# Side-chain swaps in a minibinder against PncC

The target was the nicotinamide-nucleotide amidohydrolase PncC from Coriobacteriaceae, possibly a single domain of the protein. Its site was largely helical, with hydrophobic side chains bordered by charged and polar ones.

Target sequence: MTDSFEQISAHNEELARDIVERASARGVTVSTAESLTAGMIASTIADIPGASAVLRGGAVTYCDEIKHRVLGVERETLDRYTAVSHQTAREMAVGSLELYQSDIAVSATGYAGPGGGTEDDPAGTFYIAWAHRSADGGVPVVDSVRCHYEGDRSCVRAHAVTEALGRIALVLNSME

Starting sequence of the 69-residue minibinder: SLIDDVDKFIEMAKKIGDKVLYDMLKDFKKAAEKDGSITIKDLSKALIKALESGKVNDADAYRMILRLN

Backbone model:
Amino acid sequence: MTDSFEQISAHNEELARDIVERASARGVTVSTAESLTAGMIASTIADIPGASAVLRGGAVTYCDEIKHRVLGVERETLDRYTAVSHQTAREMAVGSLELYQSDIAVSATGYAGPGGGTEDDPAGTFYIAWAHRSADGGVPVVDSVRCHYEGDRSCVRAHAVTEALGRIALVLNSME
Amino acid sequence: SLIDDVDKFIEMAKKIGDKVLYDMLKDFKKAAEKDGSITIKDLSKALIKALESGKVNDADAYRMILRLN
């Protein structure tokens, strides 16, 4: 699939509009923790009228030290699994959930390209994690997914926004 | 109703030009017209399966899932 940045972004806007409408109607709040997307998830939500009832905040944590300092990502996690991993994405999402006191938090970390990446996680690979409060008020529910998108830097970043917004939508749907 | 919801999604897929999603929804409608036990939950599962297949536009599928509630 070779959608342009403009096509991906237009689809993201429509998804964000639906999210803001549903979340605000249910009194559900969202926060973000962004590396490769560098604020695009939060910005896309914020573009929607009424977003102030939904978006609690977000953090752009573009390097390891800031992931640790701002979101509480463990140094051991960064050392063992690196910044681009399920483990780091999950800790970023939990950190955002706690920092912003939101109902749902979403994180994105990955290799937007054209450089970077590894043999196992080439450029275009990114991890999305999401976290939300458990029904009993205990340990947050957290999960993550590995994604890959073939495209230039801007399209990879925009598609990561799609997947982050998509996971917010799935969590909203499950909350009934 | 379920059929009303499916019709809305068929029109949405048609407008967007997502042929794979359009074809899936048309097949789902046909099955739902024949089997009264098919529910909104079954539609949600079908959309999630389509999303996981990698063959449909992710944003379109996410929006449809969200709009079911």

All structures and binding changes were computed predictions, not measurements. Each variant was built on and compared with the working design, the best up to that point.

## Arg63→Lys

Arg63, in the binder's fourth helix, lay against target Glu14 and Leu15 and formed salt bridges with Glu14 and Asp18. The lysine variant was predicted to fall far behind the working design. It could not be placed reliably, suggesting that positive charge alone could not replace arginine's longer reach and guanidinium group.

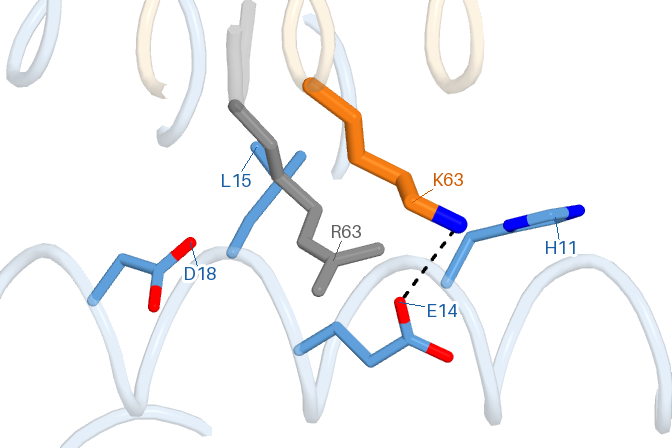
Arg63→Lys, with the old side chain in gray, the new in orange, and target His11, Glu14, Leu15 and Asp18 in blue. These views use one predicted model apiece and draw its polar contacts as dashes; the text counts only contacts that most of the models share.

## Ile65→Tyr

Binder Ile65, in the same helix, rested against target Leu170 and Asn173. The computed verdict on tyrosine was strongly detrimental. No dependable complex emerged, perhaps because the ring was too bulky for this contact.

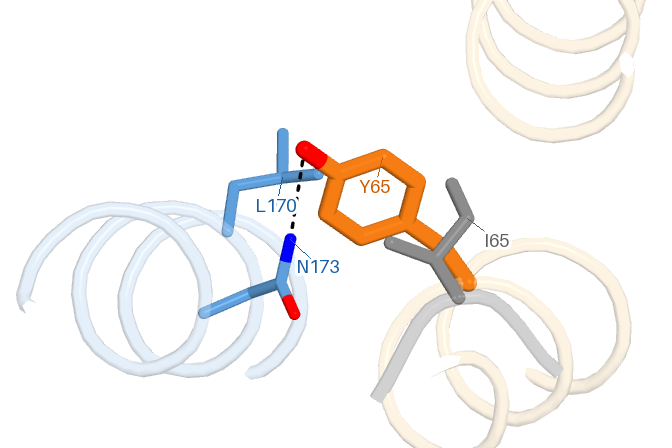
Ile65→Tyr beside target Leu170 and Asn173.

## Leu66→Tyr

Binder Leu66 nestled among target Asp18, Ile19, Arg22, Ala169 and Leu172, with a backbone hydrogen bond to Arg22. The modelled effect of tyrosine on binding was severely unfavorable. Its contacts were unresolved, but it plausibly overfilled a hollow suited to leucine.

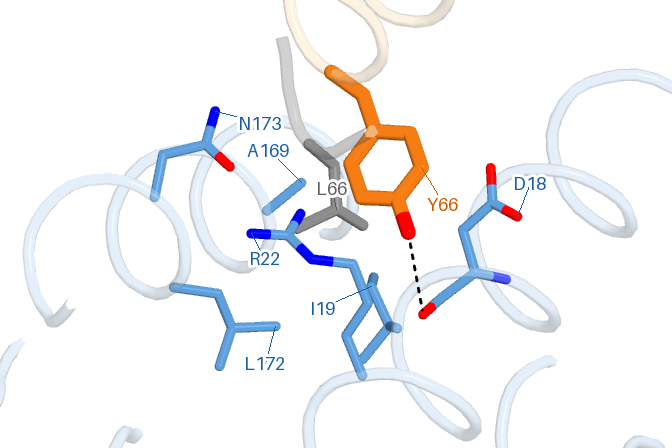
Leu66→Tyr among target Asp18, Ile19, Arg22, Ala169 and Leu172.

## Arg63→His

Histidine replaced the binder arginine that bridged target Glu14 and Asp18. The swap was predicted to impair binding greatly. The binder's position became uncertain, probably because a short, mostly neutral ring could not sustain those salt bridges.

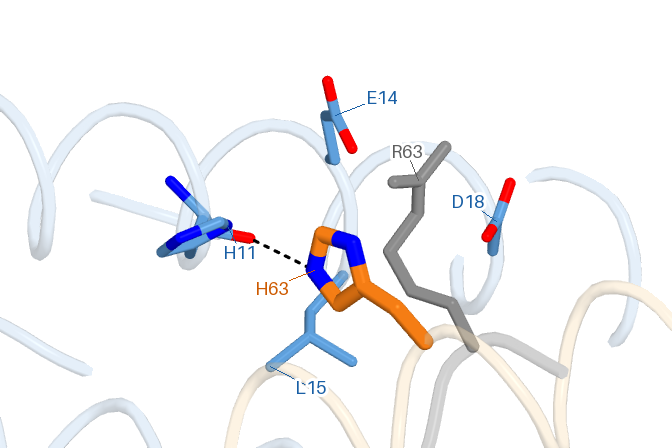
Arg63→His near target His11, Glu14, Leu15 and Asp18.

## Tyr62→Gln

Binder Tyr62, also in helix 4, covered target Leu15, Gly166 and Leu170 and hydrogen-bonded to Glu163. Glutamine rendered the modelled binder far less sticky. No convincing arrangement remained; glutamine can hydrogen-bond, but presumably could not cover the surface that glycine's lack of a side chain left open.

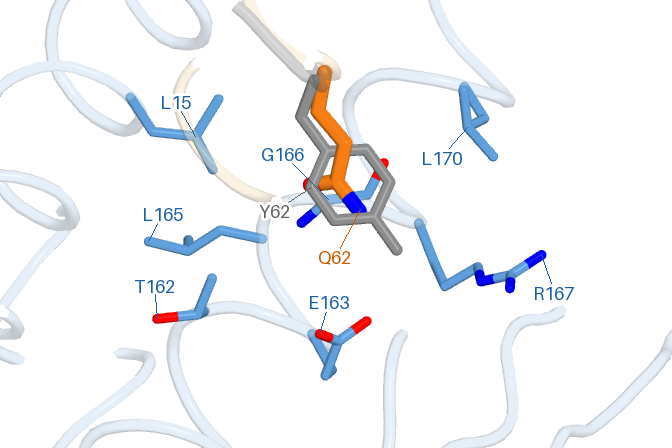
Tyr62→Gln laid onto the earlier design's pose, with target Leu15, Glu163, Gly166 and Leu170.

## Ser44→Lys

Ser44, in binder helix 3, only grazed target Asn173. The lysine variant came out ahead in the prediction and became the working design. Lys44 hydrogen-bonded to Asn173, so its greater reach probably helped. Asn173 also gained a hydrogen bond with the backbone of binder Ile65, while losing those with binder Asn69.

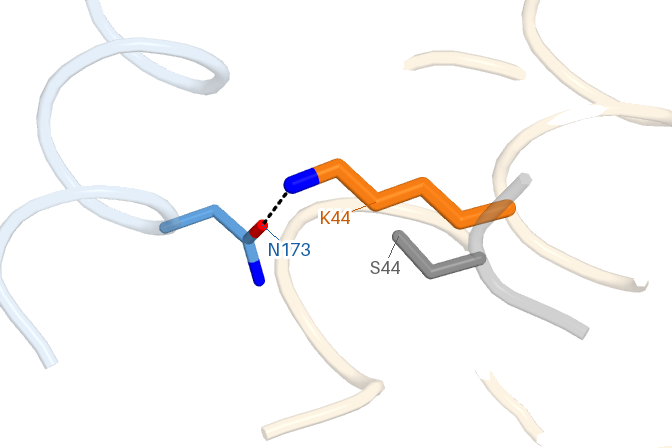
Ser44→Lys beside target Asn173.

## Asn69→Ser

Asn69, at the end of the binder's terminal loop, then made only glancing contact with target Arg22, Arg26, Asn173 and Glu176. Serine was judged highly detrimental to predicted binding. The complex could no longer be modelled with confidence, a result that such light contacts did not explain.

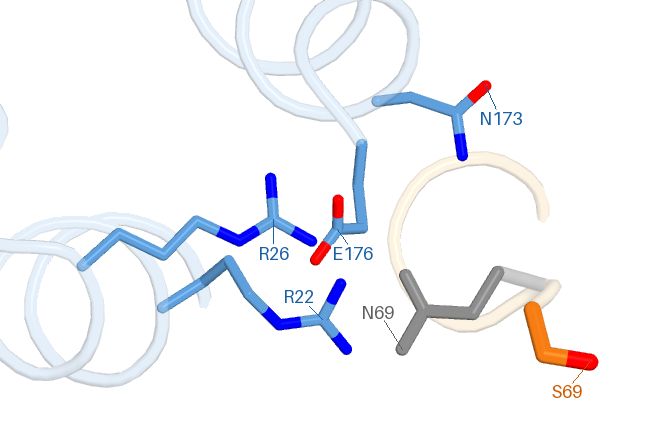
Asn69→Ser near target Arg22, Arg26, Asn173 and Glu176.

## Ile65→His

Binder Ile65 still touched target Leu170 and Asn173, now with its backbone bonded to the latter. Histidine had a large adverse effect on computed binding. As with tyrosine, no reliable placement was found, suggesting that this spot preferred an aliphatic side chain to a ring bearing polar atoms.

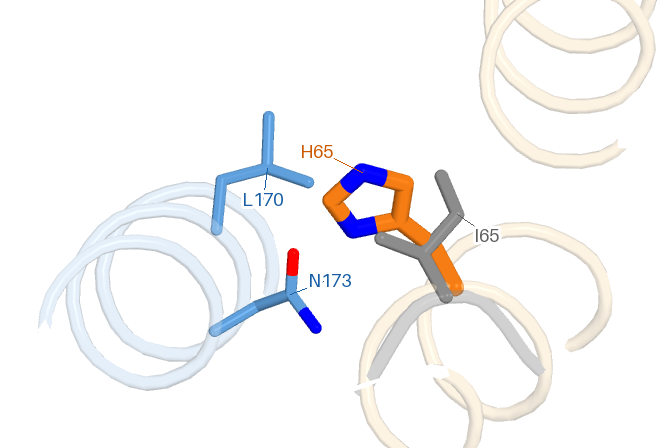
Ile65→His superposed on the earlier design's pose, with target Leu170 and Asn173.

## Asp58→Lys

Asp58, early in binder helix 4, sat against the similarly charged target Glu163. Lysine made little difference to predicted binding and was not kept. It did form a salt bridge with Glu163, but binder Tyr62 lost its packing there, and target His11 exchanged a hydrogen bond with binder Asn57 for one with Asp60. Gains and losses may have cancelled.

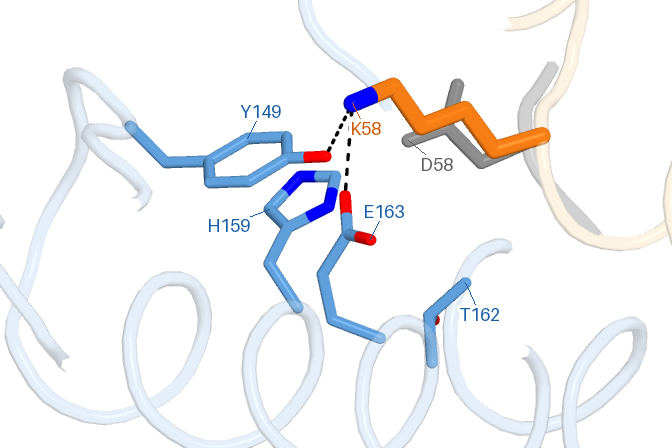
Asp58→Lys near target Tyr149, His159, Thr162 and Glu163.

## Arg63→Lys in the Lys44 background

Binder Arg63 now lay along target Glu14 and Leu15, with a salt bridge only to Asp18. Lysine again left the binder far less sticky in the prediction. The interface was again unresolved, reinforcing the inference that arginine's shape mattered.

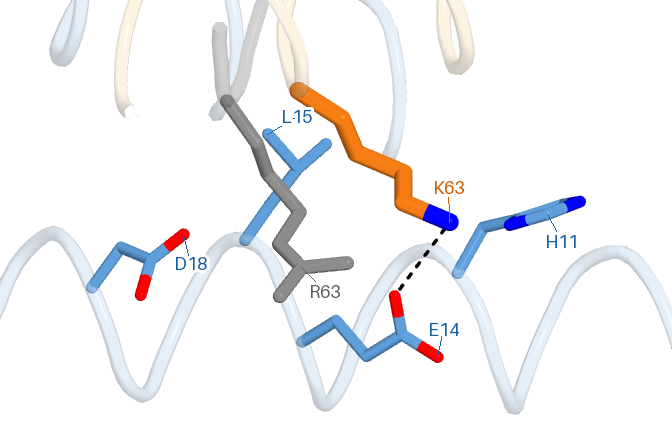
Arg63→Lys beside target His11, Glu14, Leu15 and Asp18.

## Asp58→Ile

This swap removed the binder's negative charge beside target Glu163. The variant was expected to trail the working design by a wide margin. It had no well-defined binding mode, possibly because a branched hydrophobic group crowded the target's carboxylate without offering a polar partner.

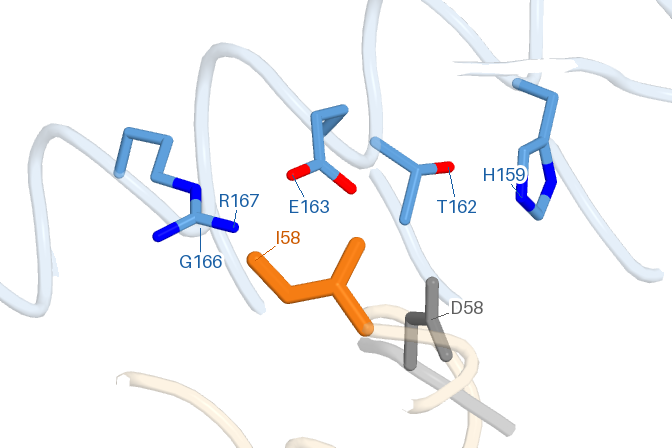
Asp58→Ile near target His159, Thr162, Glu163, Gly166 and Arg167.

## Asp60→Leu

Asp60, in binder helix 4, had no consistent contact with the target. The computed verdict on leucine was beneficial, and the swap was carried forward. Leu60 made no lasting contact either, but Ile16 in binder helix 1 now leaned on target His11. The benefit was probably indirect, perhaps through altered packing within the binder.

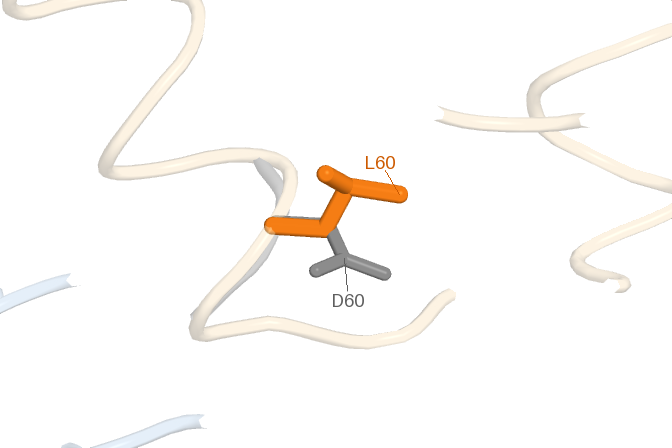
Asp60→Leu, with no target residue close enough to be drawn.

## Tyr62→Asn

Binder Tyr62 spanned target Leu15, Glu163, Gly166 and Leu170, retaining its hydrogen bond to Glu163. The predicted effect of asparagine on binding was strongly detrimental. Like glutamine, it left the binder's placement in doubt, implying that an amide could not stand in for the broad aromatic ring.

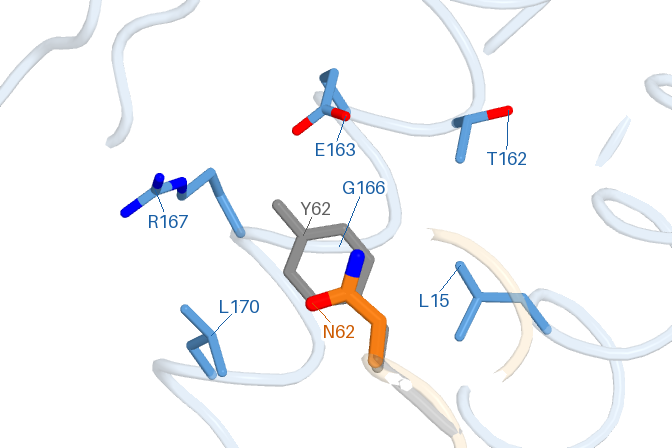
Tyr62→Asn overlaid on the earlier design's pose, with target Leu15, Glu163, Gly166 and Leu170.

## Asp58→Leu

Binder Asp58, still near target Glu163, now hydrogen-bonded to His159. Leucine was predicted to weaken binding sharply. No trustworthy complex resulted, echoing isoleucine and suggesting that hydrophobic bulk was ill suited to this polar patch.

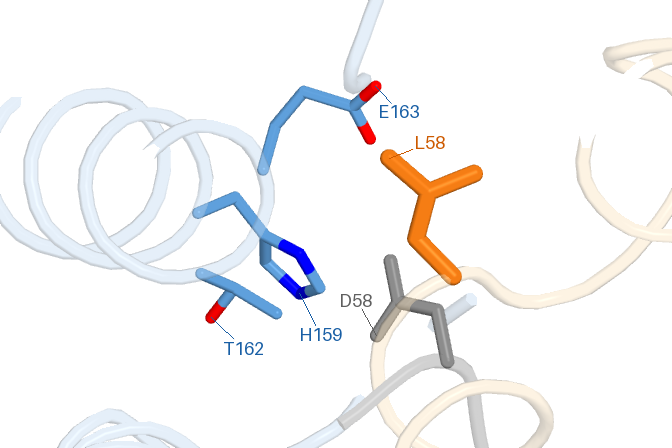
Asp58→Leu beside target His159, Thr162 and Glu163.

## Asp58→Ala

Alanine removed the same binder carboxylate from beside target His159 and Glu163. It rendered the modelled binder stickier and entered the working design. Ala58 only brushed target His159, Thr162 and Glu163. It probably relieved charge repulsion without adding the bulk of lysine, isoleucine or leucine.

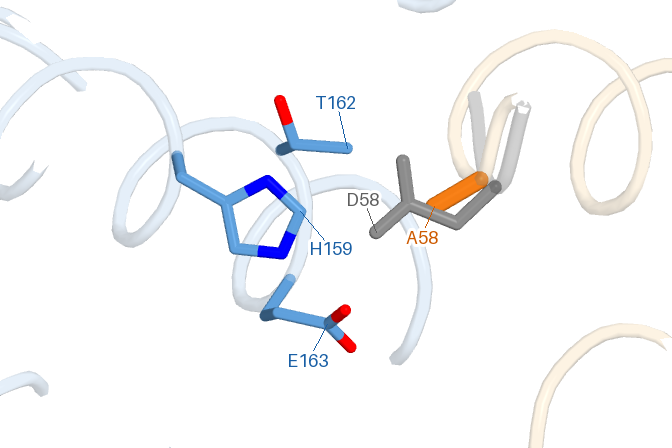
Asp58→Ala beside target His159, Thr162 and Glu163.

## Lys44→Trp

Binder Lys44 donated a hydrogen bond to target Asn173. The tryptophan variant was predicted to finish about level with the working design, so lysine stayed. Trp44 also bonded to Asn173, suggesting that a donor with more reach than serine mattered more than charge.

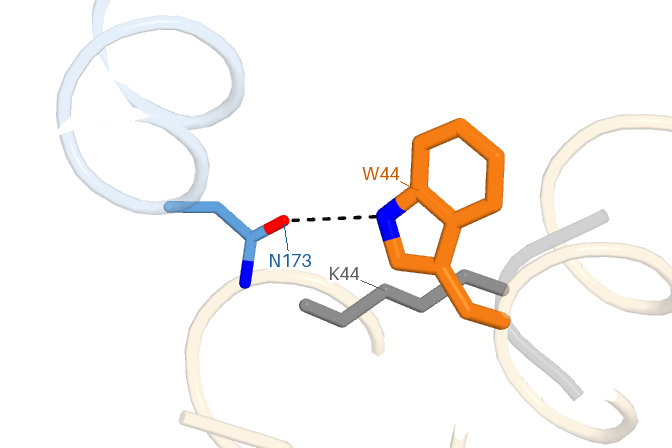
Lys44→Trp beside target Asn173.

## Asn69→Arg

Binder Asn69 had by now regained its hydrogen bonds to target Asn173, touched Glu176 and bonded through its backbone to Arg22. The computed verdict on arginine was inconsequential, and asparagine was retained. Arg69 held no persistent target contact, so the contacts did not explain why it was tolerated when serine was not.

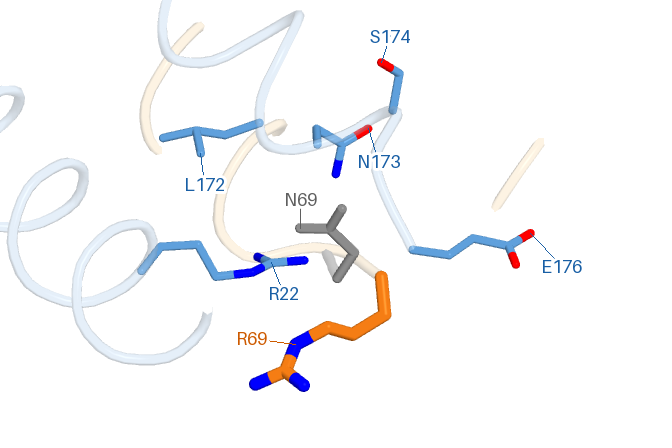
Asn69→Arg near target Arg22, Leu172, Asn173, Ser174 and Glu176.

## Ser44→Lys + Asp58→Ala + Asp60→Leu

The best design overall combined these swaps. Its predicted binding ranked far above that of the starting design, and its interface was modelled with confidence.

Final sequence: SLIDDVDKFIEMAKKIGDKVLYDMLKDFKKAAEKDGSITIKDLKKALIKALESGKVNAALAYRMILRLN

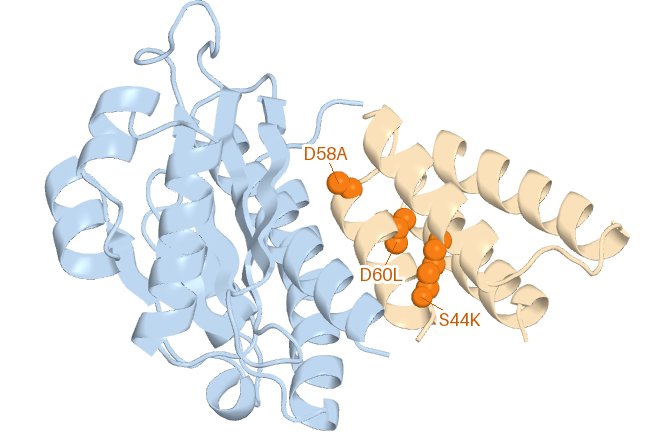
The final complex, with the target in pale blue, the binder in pale orange, and the side chains from Ser44→Lys + Asp58→Ala + Asp60→Leu as orange spheres.

The predictions favored an interface carried by binder helix 4: an aromatic Tyr62 over target Leu15, Gly166 and Leu170, Arg63 paired with target Asp18, and aliphatic Ile65 and Leu66 against the hydrophobic surface. Binder Asn57 and Ala59 met target His11, and binder Arg67 also paired with Asp18, but these positions were not varied.

Around that core, the predictions favored a long hydrogen-bond donor at binder position 44, a small neutral residue at 58, and leucine over aspartate at 60, while 69 accepted asparagine or arginine. They argued against amides at 62, lysine or histidine at 63, tyrosine or histidine at 65, tyrosine at 66, bulky hydrophobic side chains at 58 and serine at 69.